# Designing a minibinder against ribosomal protein uL29

The target is large ribosomal subunit protein uL29 from Candidatus Saccharibacteria.

Target sequence: MAENAVPATEVKNLETLQQELATKRADLLEAQRGHRAGELANPRILGVYRREIAQILTEINQRKGTN

Starting binder sequence: SPEVAEAARRLREIMEEERADEAARGGPFGPALPAMADVVNENFEEAAGQESPEDFREVMREAMRRRLREEPEAFEKMPGAENYFEIMVEEALA

The predicted pose of the binder on its target:
Amino acid sequence: MAENAVPATEVKNLETLQQELATKRADLLEAQRGHRAGELANPRILGVYRREIAQILTEINQRKGTN
Amino acid sequence: SPEVAEAARRLREIMEEERADEAARGGPFGPALPAMADVVNENFEEAAGQESPEDFREVMREAMRRRLREEPEAFEKMPGAENYFEIMVEEALA
């Protein structure tokens, strides 16, 4: 089985996943603060960020178990 | 502590908003978000009475883990349910 789009979509290493996690958590908290202030134009983005963060956490936990 | 009591109320609000957003999107989580709401409501008084944010986290984390053990079928349609719950707990504390 050949790898797909390897250079641009290689399996992310743990360090990259942790950086993405930190960025997404900061984005979620900033959006939540804006939501509380009545300044968030699209509240649905909160649910999107939550799903993305949860997925990243699952991948990190799997990588710590195999890497 | 007043800070923790506010976080508990925020968590309840965040959970309710997430339930409503999921319902509006026609999302696939089934009973998972209602079950999480039950976790928050059933443990609200204990969590709100904690003195520190870390104790608040621990009360809610343990309550969610207990619910996963007691009713795992409620979360079959939400992989990573514990992680999802913890994210909302952190939002409540922020």

All structures and binding effects here are model predictions, and none is an experimental finding.

## Helix 4 and the neighboring loops

The first round makes the changes I87R/E91P, and predicted binding falls sharply. In the starting binder, I87 rests against target R50, I53, A54 and L57. Binder E91 touches target L28, hydrogen-bonds to Q32, makes a backbone hydrogen bond with R36 and forms a salt bridge with R50. The variant cannot be placed reliably on the target. An arginine may be repelled by the target's own arginines, and proline may disturb the helix, but the two effects cannot be separated here. The starting design remains the template, the best design so far and the basis for the next round.

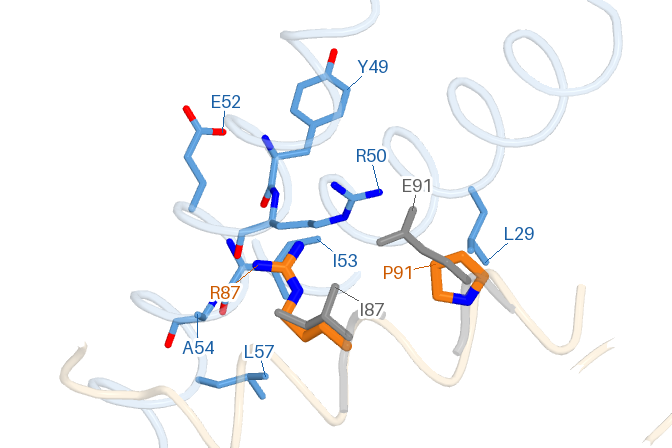
I87R/E91P laid onto the starting pose near target R50, I53, A54 and L57, with old side chains gray, new ones orange and target residues blue. Dashes in these pictures mark polar contacts in a single prediction; the description keeps to bonds found in a majority of the models.

The next round tries I87D, which the model expects to boost binding greatly. The aspartate gives up the isoleucine's packing and instead lies against target R25, forming a salt bridge. Helix 1 of the binder also changes partners: I14 and E18 now pack against target R50, and E17 pairs with its charge. Binder E17 loses target H35, D21 loses R44, and Y84 loses R51. The gain probably reflects both the new charge pair and this wider rearrangement. I87D is carried into the template.

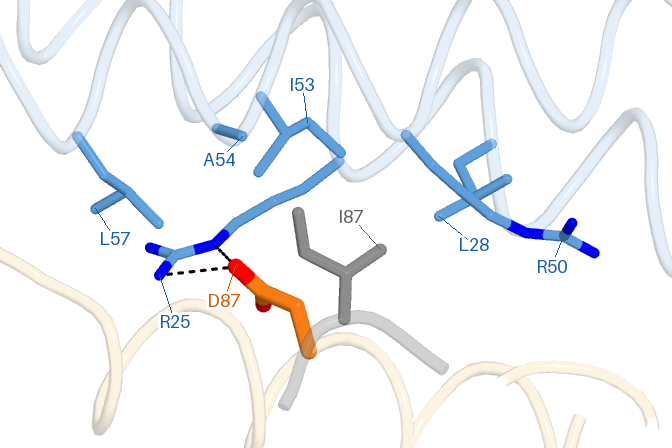
I87D with target R25, L28, R50, I53, A54 and L57.

P28Q/Y84E is a probable impairment, and a large one. In the template, binder loop residue P28 only grazes target R51, while Y84 lies against target R50 and A54. The variant has no dependable pose. Losing the ring at 84 is the more obvious suspect, although replacing a proline could also loosen the loop.

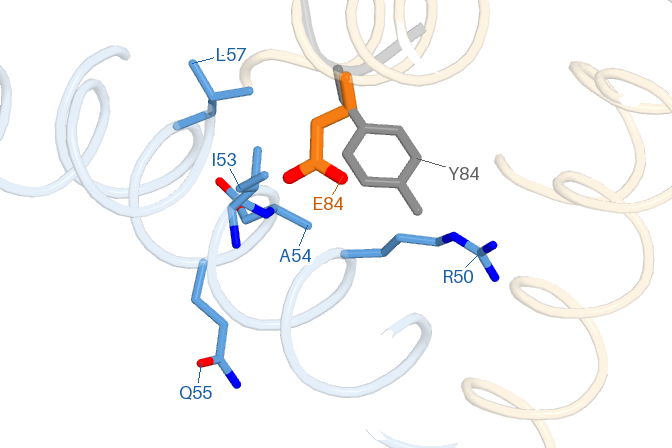
Y84E laid onto the template's pose, with target R50, I53, A54, Q55 and L57.

For P79H, the binding outlook is likely neutral. Binder P79, in a loop, touches target T58 and makes a backbone hydrogen bond with it. Histidine keeps both contacts and also reaches target Q62. An added contact need not bring a predicted gain, and the template keeps its proline.

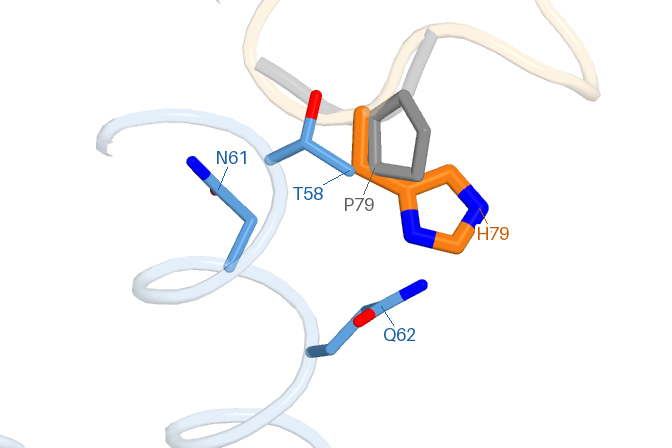
P79H with target T58, N61 and Q62.

Y84D, computed against the template, is strongly negative for binding. The tyrosine's packing on target R50 and A54 gives way to a complex the model cannot settle. Because this change comes alone, it shows that position 84 matters in its own right. An acid might seem a natural partner for R50, but this site appears to need a broad surface that covers the alanine and the arginine's hydrocarbon stem.

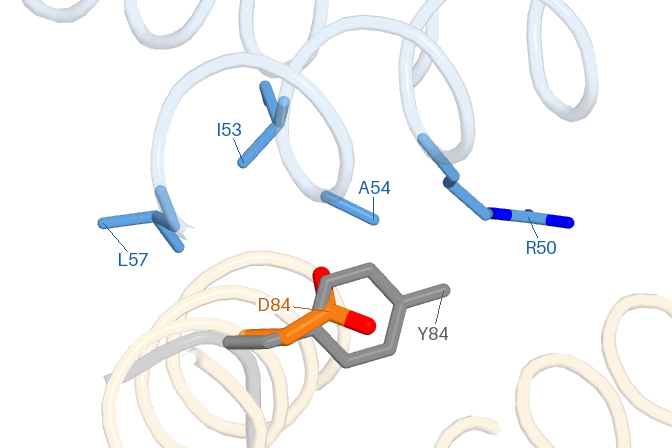
Y84D laid onto the template's pose, with target R50, I53, A54 and L57.

The predicted outcome of N83E/Y84F is a gain in binding. Binder E83 touches target L57, as the asparagine does, and adds a hydrogen bond to target N61. F84 keeps the tyrosine's contacts with target R50 and A54, so the hydroxyl appears dispensable. The benefit could come from the new hydrogen bond, the less polar ring or both. Both changes join I87D in the template.

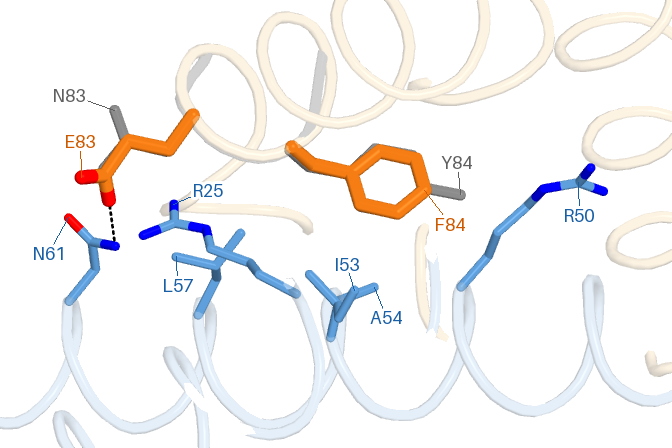
N83E/Y84F with target R25, R50, I53, A54, L57 and N61.

## The binder's contacts with target R50 and R51

In the presence of R25Y/F29Y, predicted binding appears unaffected. The binder's own R25, on helix 1, lies against target R51, putting like charges together; the tyrosine makes no lasting contact. Binder F29 touches target R51 and A54, whereas Y29 keeps only A54, and binder E22 also stops packing on R51. Relief of repulsion may offset the lost packing, or neither may matter much. The template stays as it is.

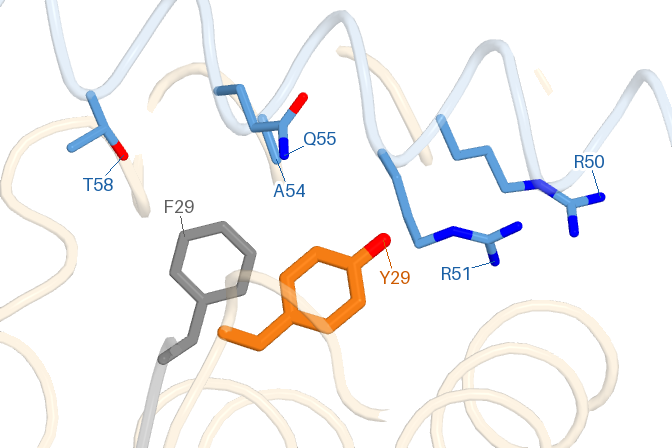
F29Y with target R50, R51, A54, Q55 and T58.

According to the model, E18A/A20E appears to be neutral. Binder E18 packs on target R50 and forms salt bridges with both R50 and R51, all of which alanine gives up. Position 20 has no stable target contact with either side chain, and binder E22 and F29 no longer pack on R51. The contacts alone would suggest a loss. Perhaps neighboring binder acids, such as E17 and D21, make E18 redundant. Neither change is kept.

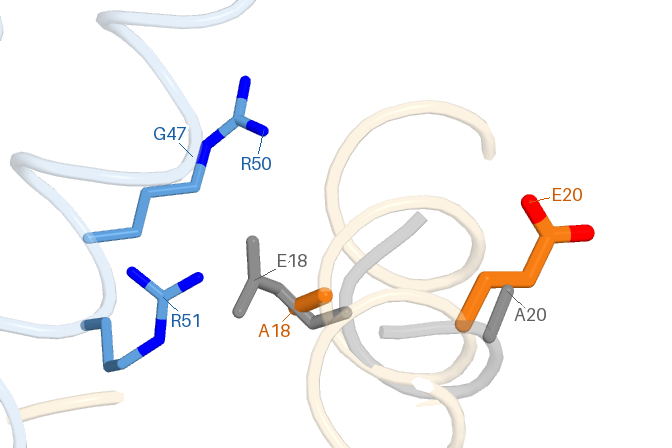
E18A/A20E with target G47, R50 and R51.

## The end of helix 4 and the acidic contacts

E91P, now tried alone, is a probable impairment. Binder E91 packs against target L28 and Q32, hydrogen-bonds to Q32 and forms a salt bridge with R50. Proline keeps the packing and adds target L29, but loses both polar interactions. That loss, possibly along with strain in the helix, is a reasonable explanation. The glutamate stays.

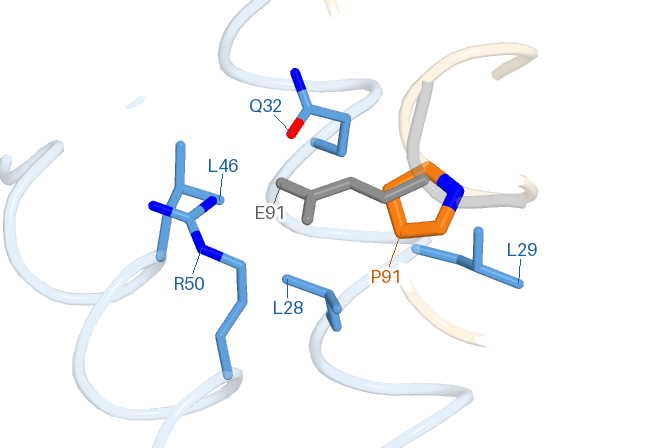
E91P with target L28, L29, Q32, L46 and R50.

The binding outlook for E83F/E91Q is likely neutral. Binder F83 still touches target L57 but cannot hydrogen-bond to N61. Q91 keeps the packing and the bond to target Q32, and trades the R50 salt bridge for a hydrogen bond. Elsewhere, binder F29, M78 and P79 pick up target Q55, A54 and N61 respectively, while E18 and E22 each lose a contact with R51. Position 91 may need polar bonding more than a full charge, although the new packing could mask a cost. The template is unchanged.

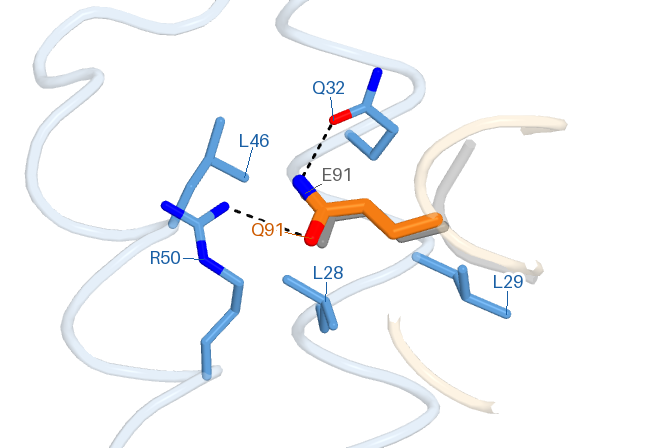
E91Q with target L28, L29, Q32, L46 and R50.

Computed against the template, D21K/D87V is strongly negative for binding. Binder D21 forms a salt bridge with target R51, and D87 forms one with target R25. The variant removes both acids and yields no trustworthy pose. Lysine probably repels R51, and valine cannot pair with an arginine's charge, but the share of each change is unknown.

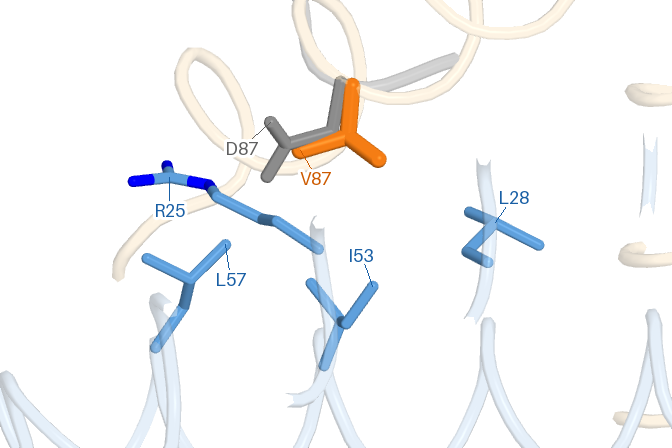
D87V laid onto the template's pose, with target R25, L28, I53 and L57.

The expected outcome of E22D is no real change in binding. The shorter acid preserves binder E22's packing and salt bridge with target R51, although binder E18 loses its own bridge to that arginine. Either side-chain length seems able to reach R51 from here, and E22 is retained.

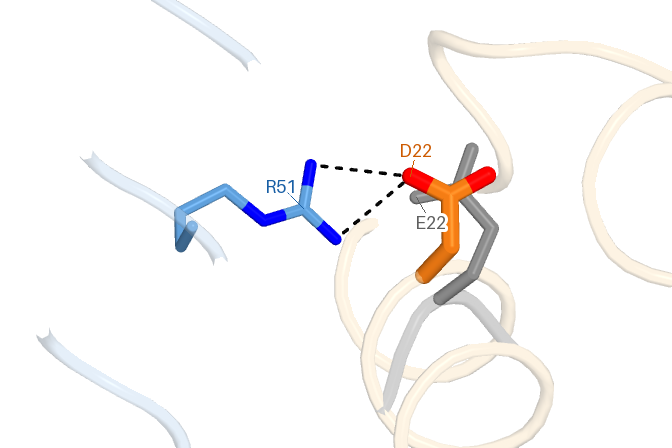
E22D with target R51.

## The rim of the interface

With E90W, modelled binding appears unaffected. Binder E90, on helix 4, only brushes target L29, and tryptophan does no more despite its size. Binder E18 loses its bridge to target R51, and E22 its packing there. A large hydrophobic group presumably offers little when so little target surface is within reach, and it is not adopted.

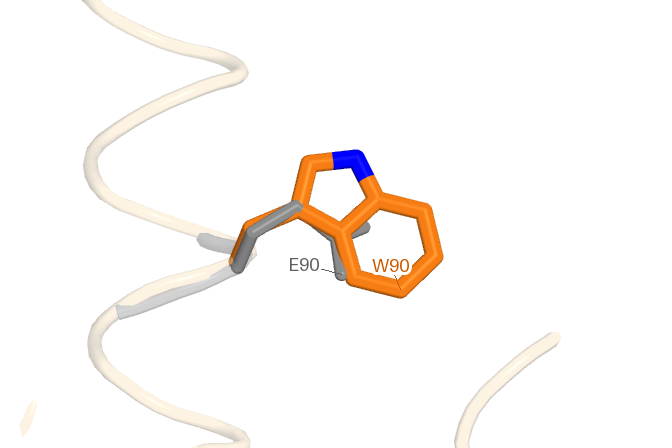
E90W, with no target residue close enough to be drawn.

In the model, R25V appears to be neutral. Valine removes the like-charge contact between binder R25 and target R51 and makes no steady contact of its own. Binder E18 and E22 lose the same R51 contacts as in the previous round. Together with the earlier tyrosine variant, this suggests that the apparent charge clash costs little overall. The template keeps R25.

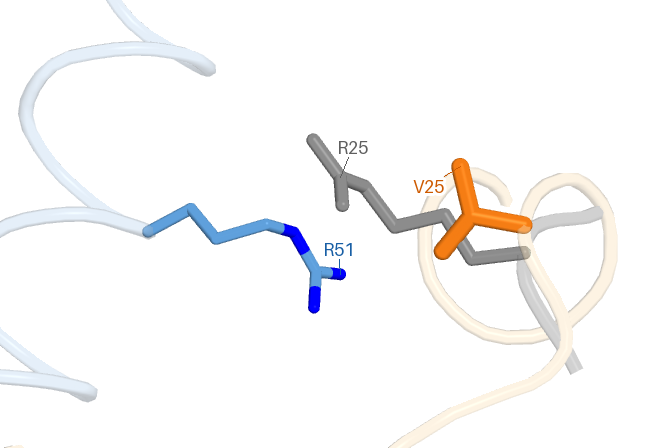
Binder change R25V with target R51.

R10Q is a probable wash for binding. Binder R10, on helix 1, lies against target R36 in another like-charge pair. Glutamine preserves the packing and adds a hydrogen bond to R36. The chemistry looks more suitable, but the contacts do not explain why no gain follows. The change is not carried forward.

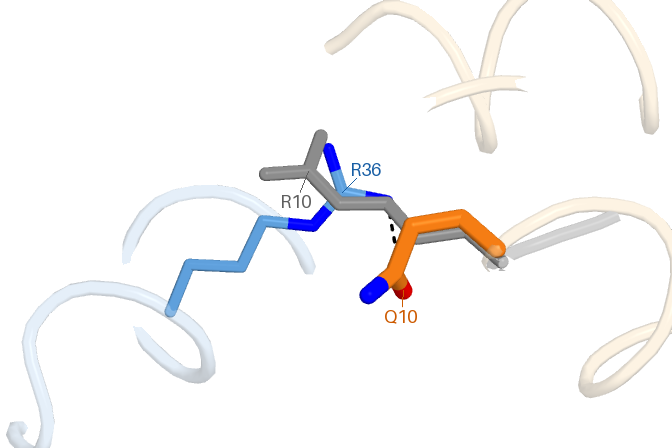
R10Q with target R36.

## Where helices 1 and 4 meet the target

For I14D/F84Q, the binding outlook is likely negative, by a wide margin. Binder I14 and F84 both pack against target R50 in the template, and F84 also covers A54. With polar residues at both positions, the model finds no convincing arrangement. The result fits a need for nonpolar packing around R50, though it does not establish how much I14 contributes.

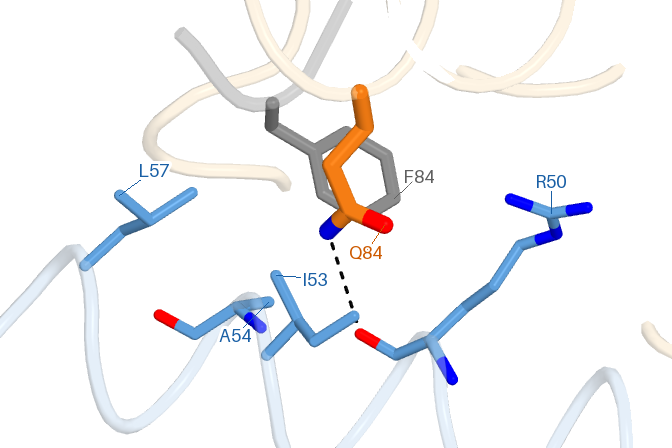
F84Q with target R50, I53, A54 and L57.

E18K/E91R, computed against the template, is strongly negative for binding. Binder E18 and E91 both form salt bridges with target R50, and E18 also pairs with R51. Reversing both charges leaves no reliable pose. Each position has accepted an uncharged residue in an earlier round, so repulsion is a plausible cause, as is stripping two partners from R50 at once.

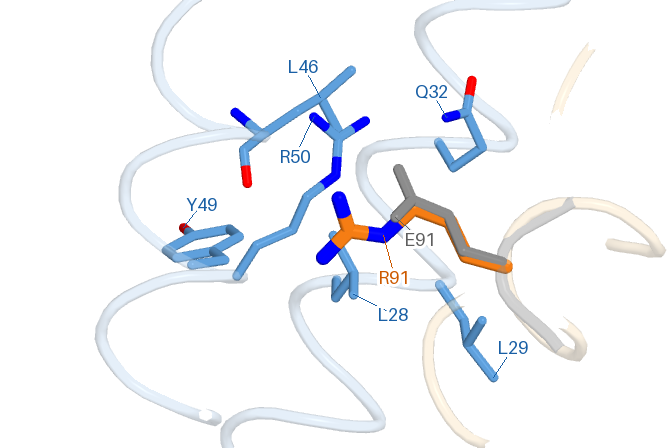
E91R laid onto the template's pose, with target L28, L29, Q32, L46, Y49 and R50.

The predicted outcome of E17P/D87E is a large loss of binding. Proline removes binder E17's salt bridge with target R50, and E18 loses its packing and bridge there too. Binder E87 still pairs with target R25 but no longer packs against it, and E22 stops packing on R51. New contacts from binder F29, M78 and F84 to target Q55, A54 and I53 do not make up the difference. Proline may distort helix 1, or the longer acid may fit poorly; this round cannot tell them apart.

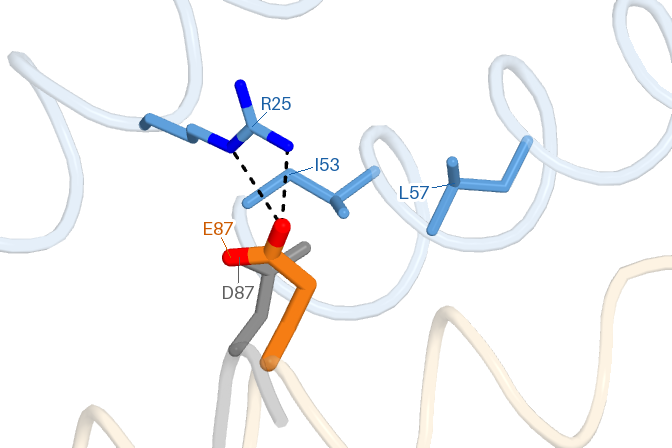
D87E with target R25, I53 and L57.

In the presence of E83Y/F84A, predicted binding appears greatly diminished. The template's E83 touches target L57 and hydrogen-bonds to N61, and its F84 covers R50 and A54. The variant has no credible placement. Since position 83 has already accepted a ring in E83F/E91Q, shrinking F84 is the likelier cause, though the change is not isolated.

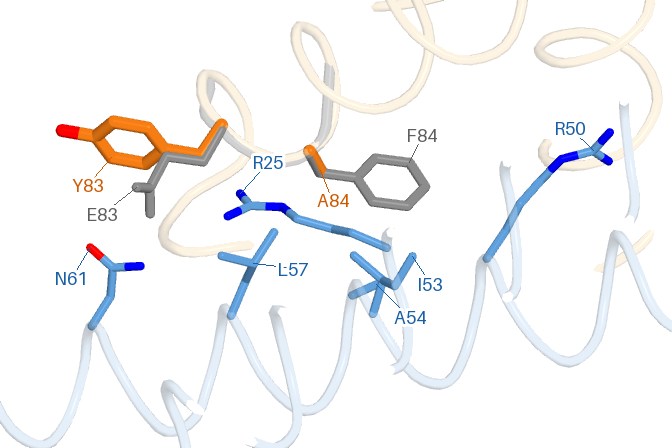
E83Y/F84A laid onto the template's pose, with target R25, R50, I53, A54, L57 and N61.

## The interface as a whole

The best design overall carries N83E/Y84F/I87D. It is predicted to bind far better than the starting design, and its interface is modelled with confidence.

Final binder sequence: SPEVAEAARRLREIMEEERADEAARGGPFGPALPAMADVVNENFEEAAGQESPEDFREVMREAMRRRLREEPEAFEKMPGAEEFFEDMVEEALA

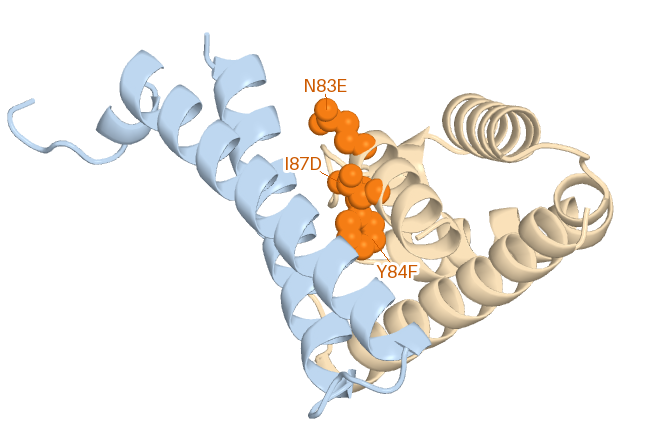
The whole final complex, with the target pale blue, the binder pale orange and the side chains that differ from the start as orange spheres.

The predictions favor a binder that meets this arginine-rich surface with acids arranged around an aromatic contact. The clearest preferences are aspartate at binder position 87, paired with target R25, and phenylalanine or tyrosine at 84, against target R50 and A54. Position 91 favors a side chain that can bond to target Q32 and R50, with glutamine an apparent alternative to glutamate. Position 83 touches target L57, and its hydrogen bond to N61 seems optional.

On binder helix 1, I14 packs against target R50, while E17, E18, D21 and E22 supply negative charge to R50 and R51. E18 appears dispensable and position 22 accepts either acid, but the others are not tested alone and are safest kept. The changes tried at binder positions 10, 20, 25, 29, 79 and 90 make little predicted difference.

The predictions argue against small or nonaromatic polar residues at 84 and against proline at 91. On the evidence of paired changes, they also discourage proline within helix 1 and new positive charges facing target R25, R50 or R51.